# Nanobody swaps against a Clostridium DUF3850 domain

The binder, a nanobody, covered a patch of the DUF3850 domain-containing protein from Clostridium made up of aromatic side chains on a helix, strands bearing lysines and isoleucines, and neighboring loops. All structures and binding effects described here were predicted by computer, and no binder was made or tested.

Target sequence: MEYKLNISEKDFNDIYFGRKKFLVRNDNIDFKIGDILILKEYENEKYTGNIMHRVITYIENNNAYLKEDFLILGIAEISKLYT

Starting nanobody: QVKLQESGGGLVQPGESLTLSCAVSVRDFSKLQFGWYRQAPGKQREMVASILRNGNAYYLDSVKGRFTVSRDNTKNTVKLQMNSLKPEDTAIYYCNAIESTEDDVSDYWGQGTQVTVSS

Modelled complex:
């Protein structure tokens, strides 16, 4: 599956440059390992025009330290572009 | 619609340099982001460099410090400066553009240009 997600400018920059390799989400989406994320950069609720693609490599749910309906998505760069 | 045309490929010796150019035909170049990809025989296509609307660039680890991507919003061109070329850089190099709005994302590709570094 392919999902478009809005992320902050800070998260976008940290992920784009490889400093952050995960997302914390509560979108109520049944994500699967191998799903493709189109990450769209928003600044002050406005789309900046920047995107990037990531693949879900790990899903952390059913963790007592997470608030209900939250999960952690491990993400990686895609070595082959989705077309 | 977006059209991309790569140029600048060729045959070179190890340690030499090449500059790839991508001519972009589009209504508004400043709204695109770009990437350079390469594909060697028997290998998967891989991202070599990307450049965002604001000029921020990211590189494949094996080319960092040797390759530089740039964009010229006045000439509607994207360039890849390739220095200190090695035989393992031999591949077809493709220009990629992403046109995105709040609602839609479209990918565009050039036909590729061959880069060959003699062994």
């Amino acid at each position: 599956m392919e999902y478009k997600l809005n992320i902050s400018e800070k998260d976008f920059n940290d992920i784009y440059f490889g400093r952050k390799k995960f997302l914390v989400r509560n979108d109520n989406i049944d994500f699967k390992i191998g799903d493709i994320l189109i990450l769209k950069e928003y600044e002050n609720e406005k789309y900046t025009g920047n995107i990037m693609h990531r693949v879900i490599t790990y899903i952390e749910n059913n963790n007592a330290y997470l608030k209900e309906d939250f999960l952690i998505l491990g993400i990686a760069e895609i070595s082959k572009l989705y077309t | 619609q977006v059209k991309l045309q790569e140029s600048g490929g060729g045959l070179v010796q190890p340690g030499e340099s090449l500059t790839l150019s991508c001519a972009v035909s589009v209504r508004d170049f400043s709204k695109l982001q770009f990437g350079w990809y390469r594909q060697a025989p028997g290998k998967q296509r891989e991202m070599v460099a990307s450049i965002l609307r604001n000029g921020n660039a990211y590189y494949l680890d094996s080319v960092k410090g040797r390759f530089t991507v740039s964009r010229d919003n006045t000439k509607n061109t994207v360039k890849l400066q390739m220095n200190s070329l090695k035989p393992e850089d031999t591949a077809i190099y493709y220009c990629n553009a992403i046109e995105s709005t709040e609602d839609d994302v479209s990918d565009y590709w050039g036909q590729g240009t061959q880069v060959t570094v003699s062994s």

Numbering runs sequentially along each chain and follows no antibody scheme. Each variant was built on, and compared with, the best design up to that point, called the parent sequence.

## R53Q

The binder's R53, in CDR2, lay against target G49 and hydrogen-bonded to its backbone, while its own backbone bonded to target N50. With glutamine there, predicted binding was weaker. The model could not place the variant reliably. Glutamine is shorter and uncharged, and may have held this target loop less well.

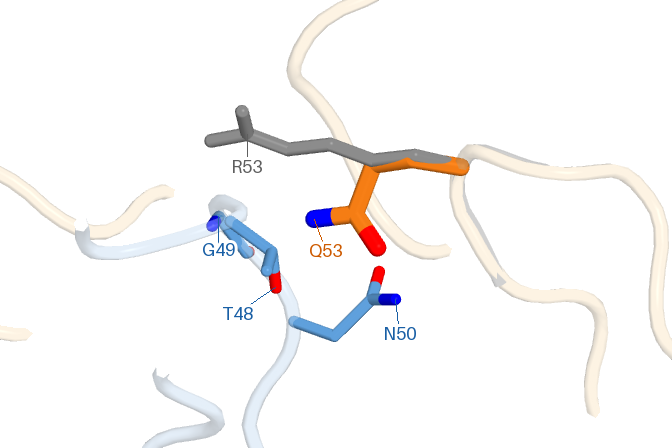
R53Q laid onto the parent's pose near target T48, G49 and N50, with the old side chain gray, the new one orange and target residues blue. Each close-up shows one of several predicted models, with close polar atoms joined by dashes; the text follows the consensus of the predictions, so the two can differ.

## T101G

In CDR3, T101 hydrogen-bonded to target K40 through its backbone. Swapping it for glycine left predicted binding about the same, and the parent sequence stayed. G101 kept the bond, which needs no side chain, although binder E102 stopped packing against target Y42.

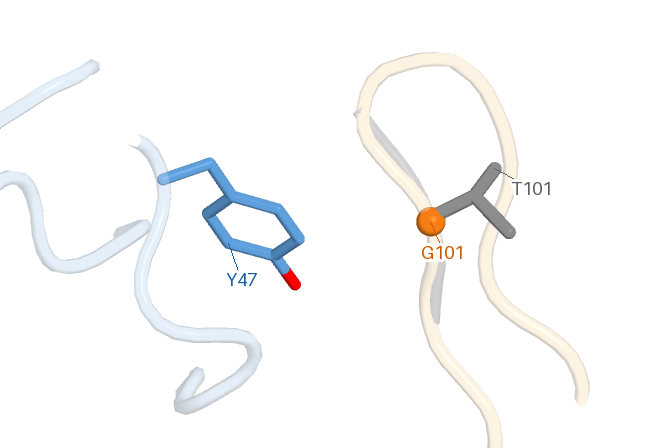
T101G beside target Y47.

## R53A+D103L

This variant replaced R53, on the target's G49–N50 loop, and CDR3's D103, whose backbone bonded to target K4. It was predicted to bind more weakly. No dependable binding arrangement emerged. Losing the arginine would fit the R53Q result, but a leucine near the charged K4 could also have contributed.

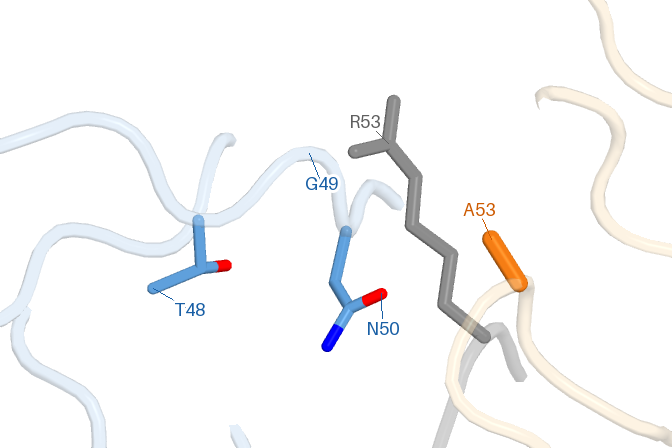
R53A with target T48, G49 and N50.

## Q33F+L52M

Q33, in CDR1, rested on target I51 and hydrogen-bonded to its backbone, while CDR2's L52 lay against target Y16 and N50. The modelled interaction got weaker, and the binder's position became uncertain. Phenylalanine cannot make glutamine's side-chain hydrogen bond, and methionine may fill leucine's space differently. Either could have been responsible.

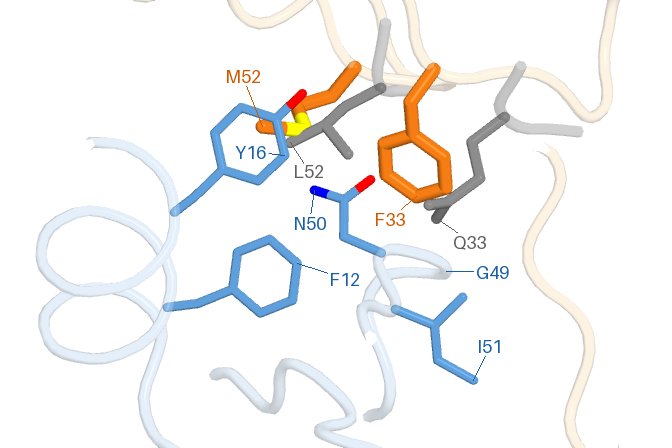
Q33F and L52M among target F12, Y16, G49, N50 and I51.

## Q33W+N54Q

Here tryptophan replaced Q33, the partner of target I51, and glutamine replaced CDR2's N54, which only grazed target N50. The variant scored below the parent sequence in the prediction. It had no well-defined placement. A large ring may not fit against the target backbone, though N54Q was not tested separately.

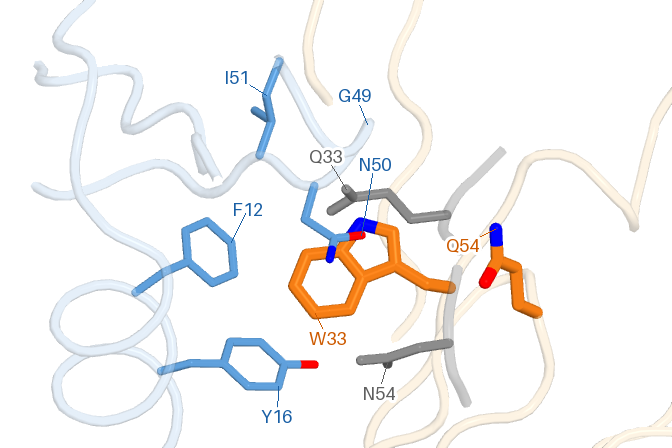
Q33W and N54Q near target F12, Y16, G49, N50 and I51.

## D104E

CDR3's D104 made only glancing contact with target K4. The longer glutamate made no real difference to predicted binding and was not kept. E104 remained just as peripheral, so the extra reach apparently gained nothing.

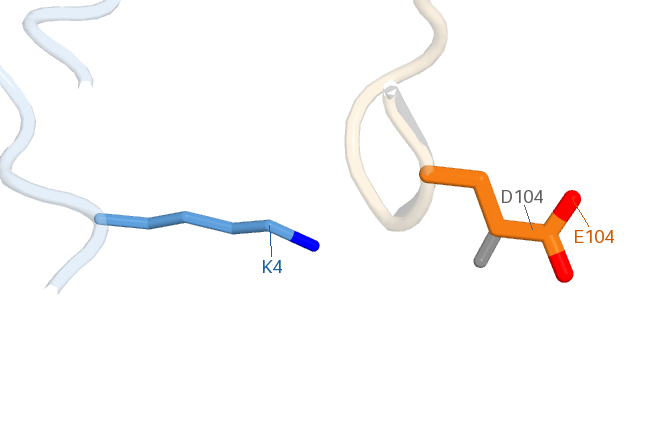
D104E beside target K4.

## A57F+V105L

Both swaps enlarged a nonpolar residue: A57 in CDR2, which brushed target Y16 and F17, and V105 in CDR3, which brushed target K4, I38 and I51. By the model, the variant was less likely to bind. Its docking was unresolved. Added bulk may have crowded either site, and leucine offered nothing to the lysine's charge.

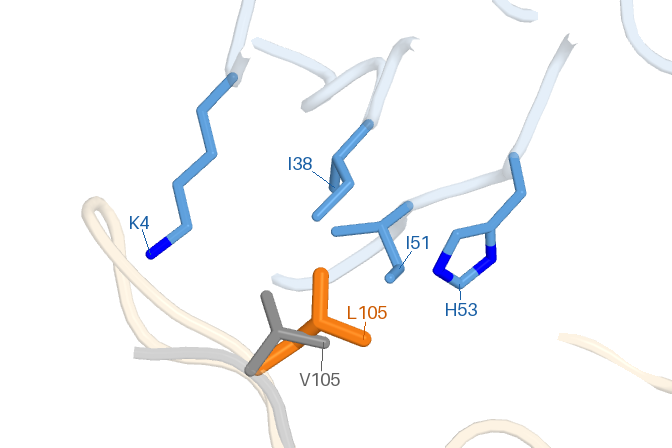
V105L laid onto the parent's pose near target K4, I38, I51 and H53.

## T101I

Isoleucine replaced T101, whose backbone bonded to target K40. Predicted binding weakened, with no trustworthy model of the complex. Since glycine had been tolerated, the missing hydroxyl was an unlikely cause. The larger, nonpolar side chain may instead have hindered the loop's fit.

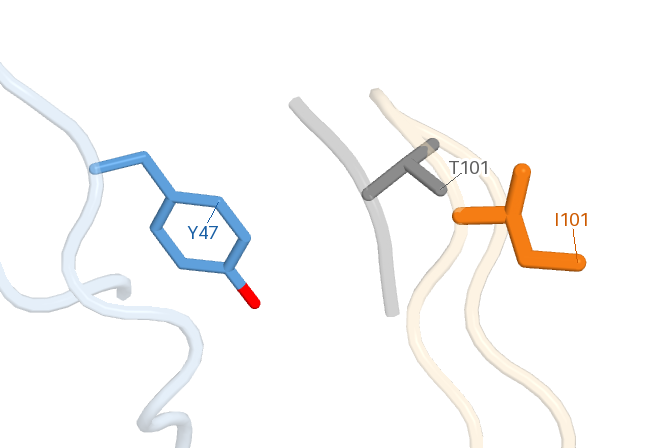
T101I next to target Y47.

## A57S+V105D

Serine replaced A57, at the edge of target Y16 and F17, and aspartate replaced V105, loosely neighboring target K4, I38 and I51. This variant was predicted to bind much more tightly and became the parent sequence.

D105 formed salt bridges with target K4 and K40 and packed against I51, while S57 stayed marginal. Binder S50 gained packing on target Y16, and binder S100 on target Y47. Binder L52 and I98 drew away from target N50 and I51, respectively, and S100 lost its bond to the target's G49 backbone. An acid meeting the lysines was the likeliest source of the gain, although this variant could not separate the swaps.

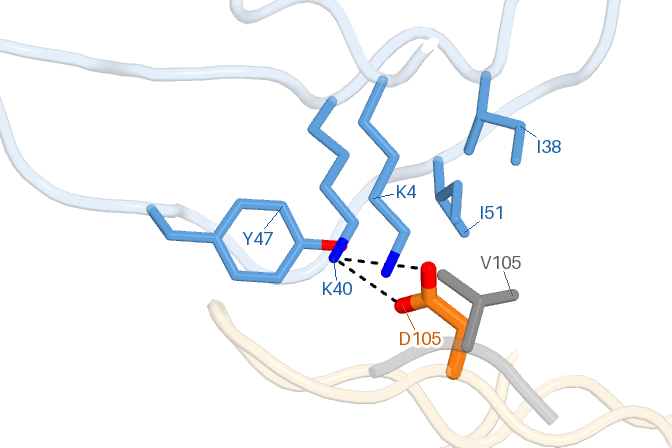
V105D among target K4, I38, K40, Y47 and I51.

## S50I+S57G

The binder's S50, in CDR2, packed against target Y16 and hydrogen-bonded to it through both backbone and side chain, while S57 skimmed target Y16 and F17. Predicted binding was far weaker, and the model settled on no clear arrangement. Isoleucine removed a bonding hydroxyl and added bulk, while glycine may have loosened CDR2.

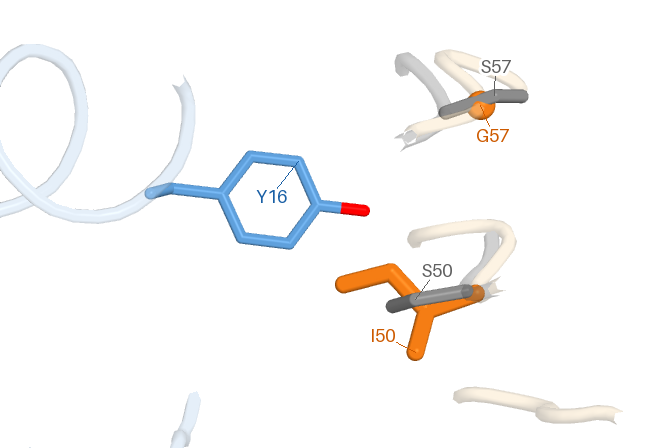
S50I and S57G laid onto the parent's pose beside target Y16.

## D105Q

D105 was paired with target K4 and K40 and rested on I51. With glutamine in its place, the modelled interaction got much weaker. The binder could no longer be placed with confidence. Glutamine is polar but neutral, and somewhat longer, so this single swap supported the inference that the site favored a compact negative charge.

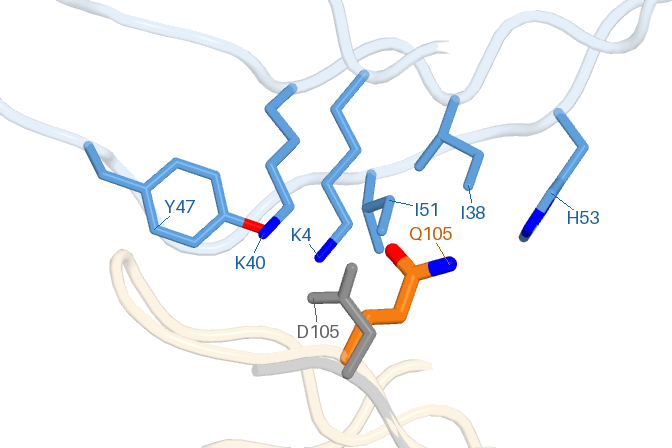
D105Q laid onto the parent's pose near target K4, I38, K40, Y47, I51 and H53.

## Y58N

CDR2's Y58 lay across target Y16, F17 and E77 and hydrogen-bonded to E77. The asparagine variant was predicted to bind more tightly and was carried forward.

N58 gave up F17 and E77 but packed on target Y16, bonding to it through its own backbone and also bonding to the Y16 backbone. Binder L52 regained target N50, and binder D107 formed a salt bridge with target K80, while binder S50 lost its packing on Y16. The small amide probably suited the backbone at this end of the helix better than the ring had.

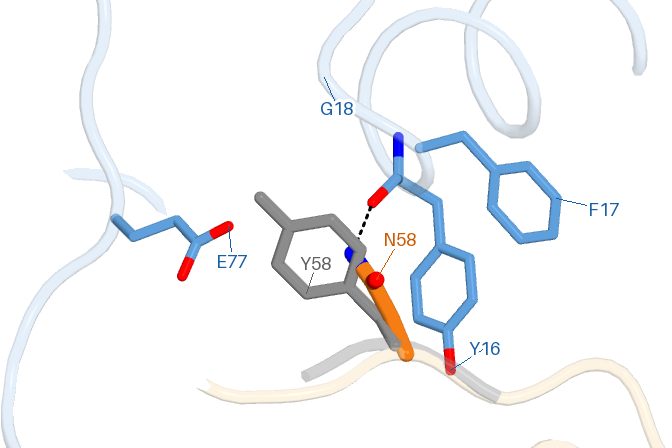
Y58N near target Y16, F17, G18 and E77.

## G55S+D103E

G55, in CDR2, had no lasting target contact, and D103 by now only skirted target K4 and K40. Predicted binding was stronger, making this the new parent sequence.

S55 still had no steady partner, whereas E103 bonded to target K4 through its backbone. Binder L52 gained packing on target F12, and the backbone of binder R53 bonded to target N50. Neither new side chain made an evident contact, so the effect may have come through loop shape, and neither swap could be credited alone.

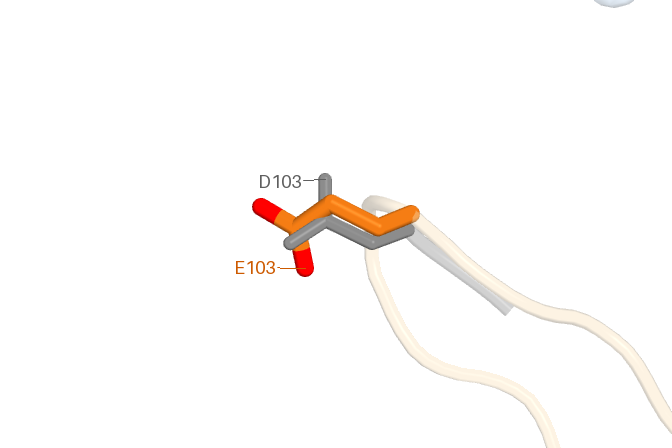
D103E, with no target residue close enough to be drawn.

## Q33W+L52V

Q33 still held the target's I51 backbone, and L52 nestled against target F12, Y16 and N50. The variant was far less likely to bind, by the model, and yielded no credible complex. Tryptophan probably disrupted the glutamine's bond, and the shorter valine may have left a gap beside the aromatic rings.

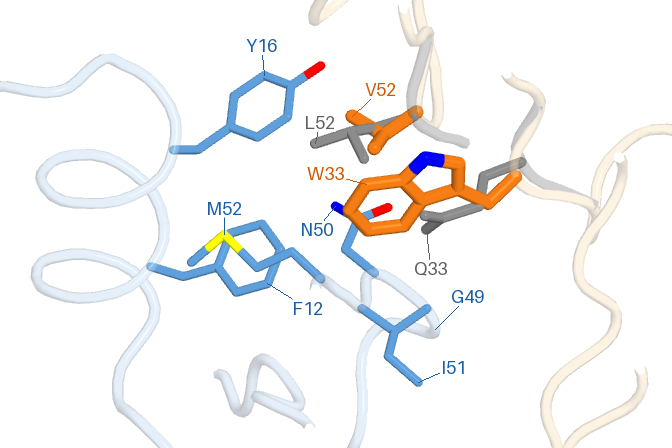
Q33W and L52V laid onto the parent's pose near target F12, Y16, G49, N50, I51 and M52.

## N54L+S100F

N54 lay at the fringe of target N50, while CDR3's S100 hydrogen-bonded to target Y47 and packed against Y47 and I51. This pair scored far below the parent sequence in predicted binding. Where the binder sat was unclear. Phenylalanine lacks serine's hydroxyl and was plausibly too large, though N54L may have shared the blame.

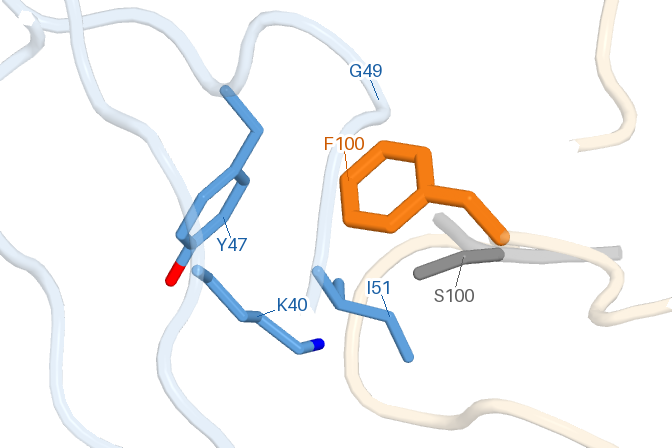
S100F among target K40, Y47, G49 and I51.

## S50R+E102R

Arginines replaced S50, hydrogen-bonded to target Y16, and CDR3's E102. The latter bonded to target Y42, packed on Y42 and Y47, and reached K40 through its backbone. The variant was predicted to bind more weakly.

Both backbone bonds survived. Binder R50 gained a salt bridge with target E77, but lost serine's side-chain bond and sat near the like-charged target R54. Binder R102 kept Y47 but lost Y42. Binder framework residues Q44, R45 and M47 newly met target Y82, L81 and S79, respectively. Lost hydrogen bonds and charge repulsion probably outweighed these gains.

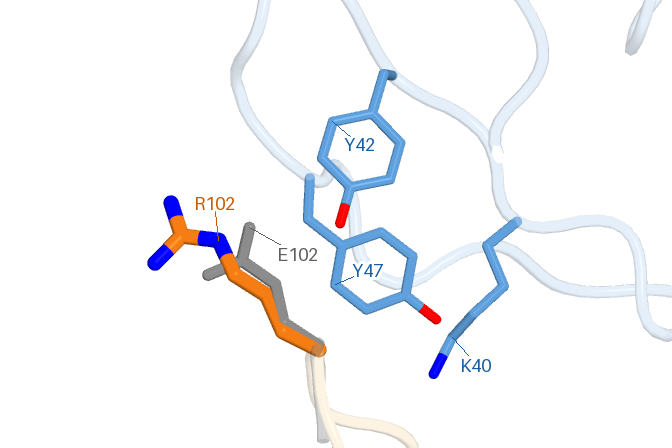
E102R with target K40, Y42 and Y47.

## The best design

The best design carried G55S+A57S+Y58N+D103E+V105D. It was predicted to bind much more tightly than the starting nanobody, with a confidently modelled interface.

Final nanobody: QVKLQESGGGLVQPGESLTLSCAVSVRDFSKLQFGWYRQAPGKQREMVASILRNSNSNYLDSVKGRFTVSRDNTKNTVKLQMNSLKPEDTAIYYCNAIESTEEDDSDYWGQGTQVTVSS

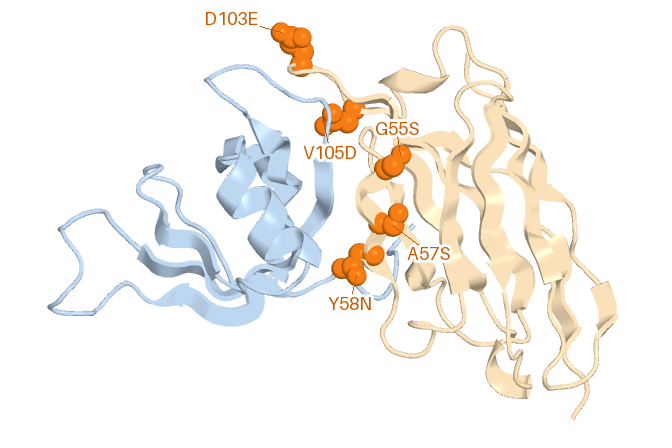
The whole final complex, with the target pale blue, the binder pale orange and side chains that differ from the start as orange spheres.

## What the predictions favored

The clearest preference was for aspartate at binder position 105, between target K4 and K40. Nearby in CDR3, the favored design used a small hydroxyl at 100 against target Y47, glutamate at 102 against target Y42, and the backbone of 101–103 against the lysines.

Around target Y16, the predictions favored small hydrogen-bonding residues, the binder's S50, N56 and N58, with L52 supplying nonpolar packing against target F12 and Y16. Binder R53 and Q33 held the target backbone along T48–I51, and framework Y37 and W109 covered target L81.

The swaps to avoid on their own were glutamine at binder position 53 or 105 and isoleucine at 101. Aromatic rings at 33, 57 or 100, bulk at 50, replacement of L52 and arginine at 102 also accompanied weaker predicted binding, but only in paired swaps, so those cautions were less certain.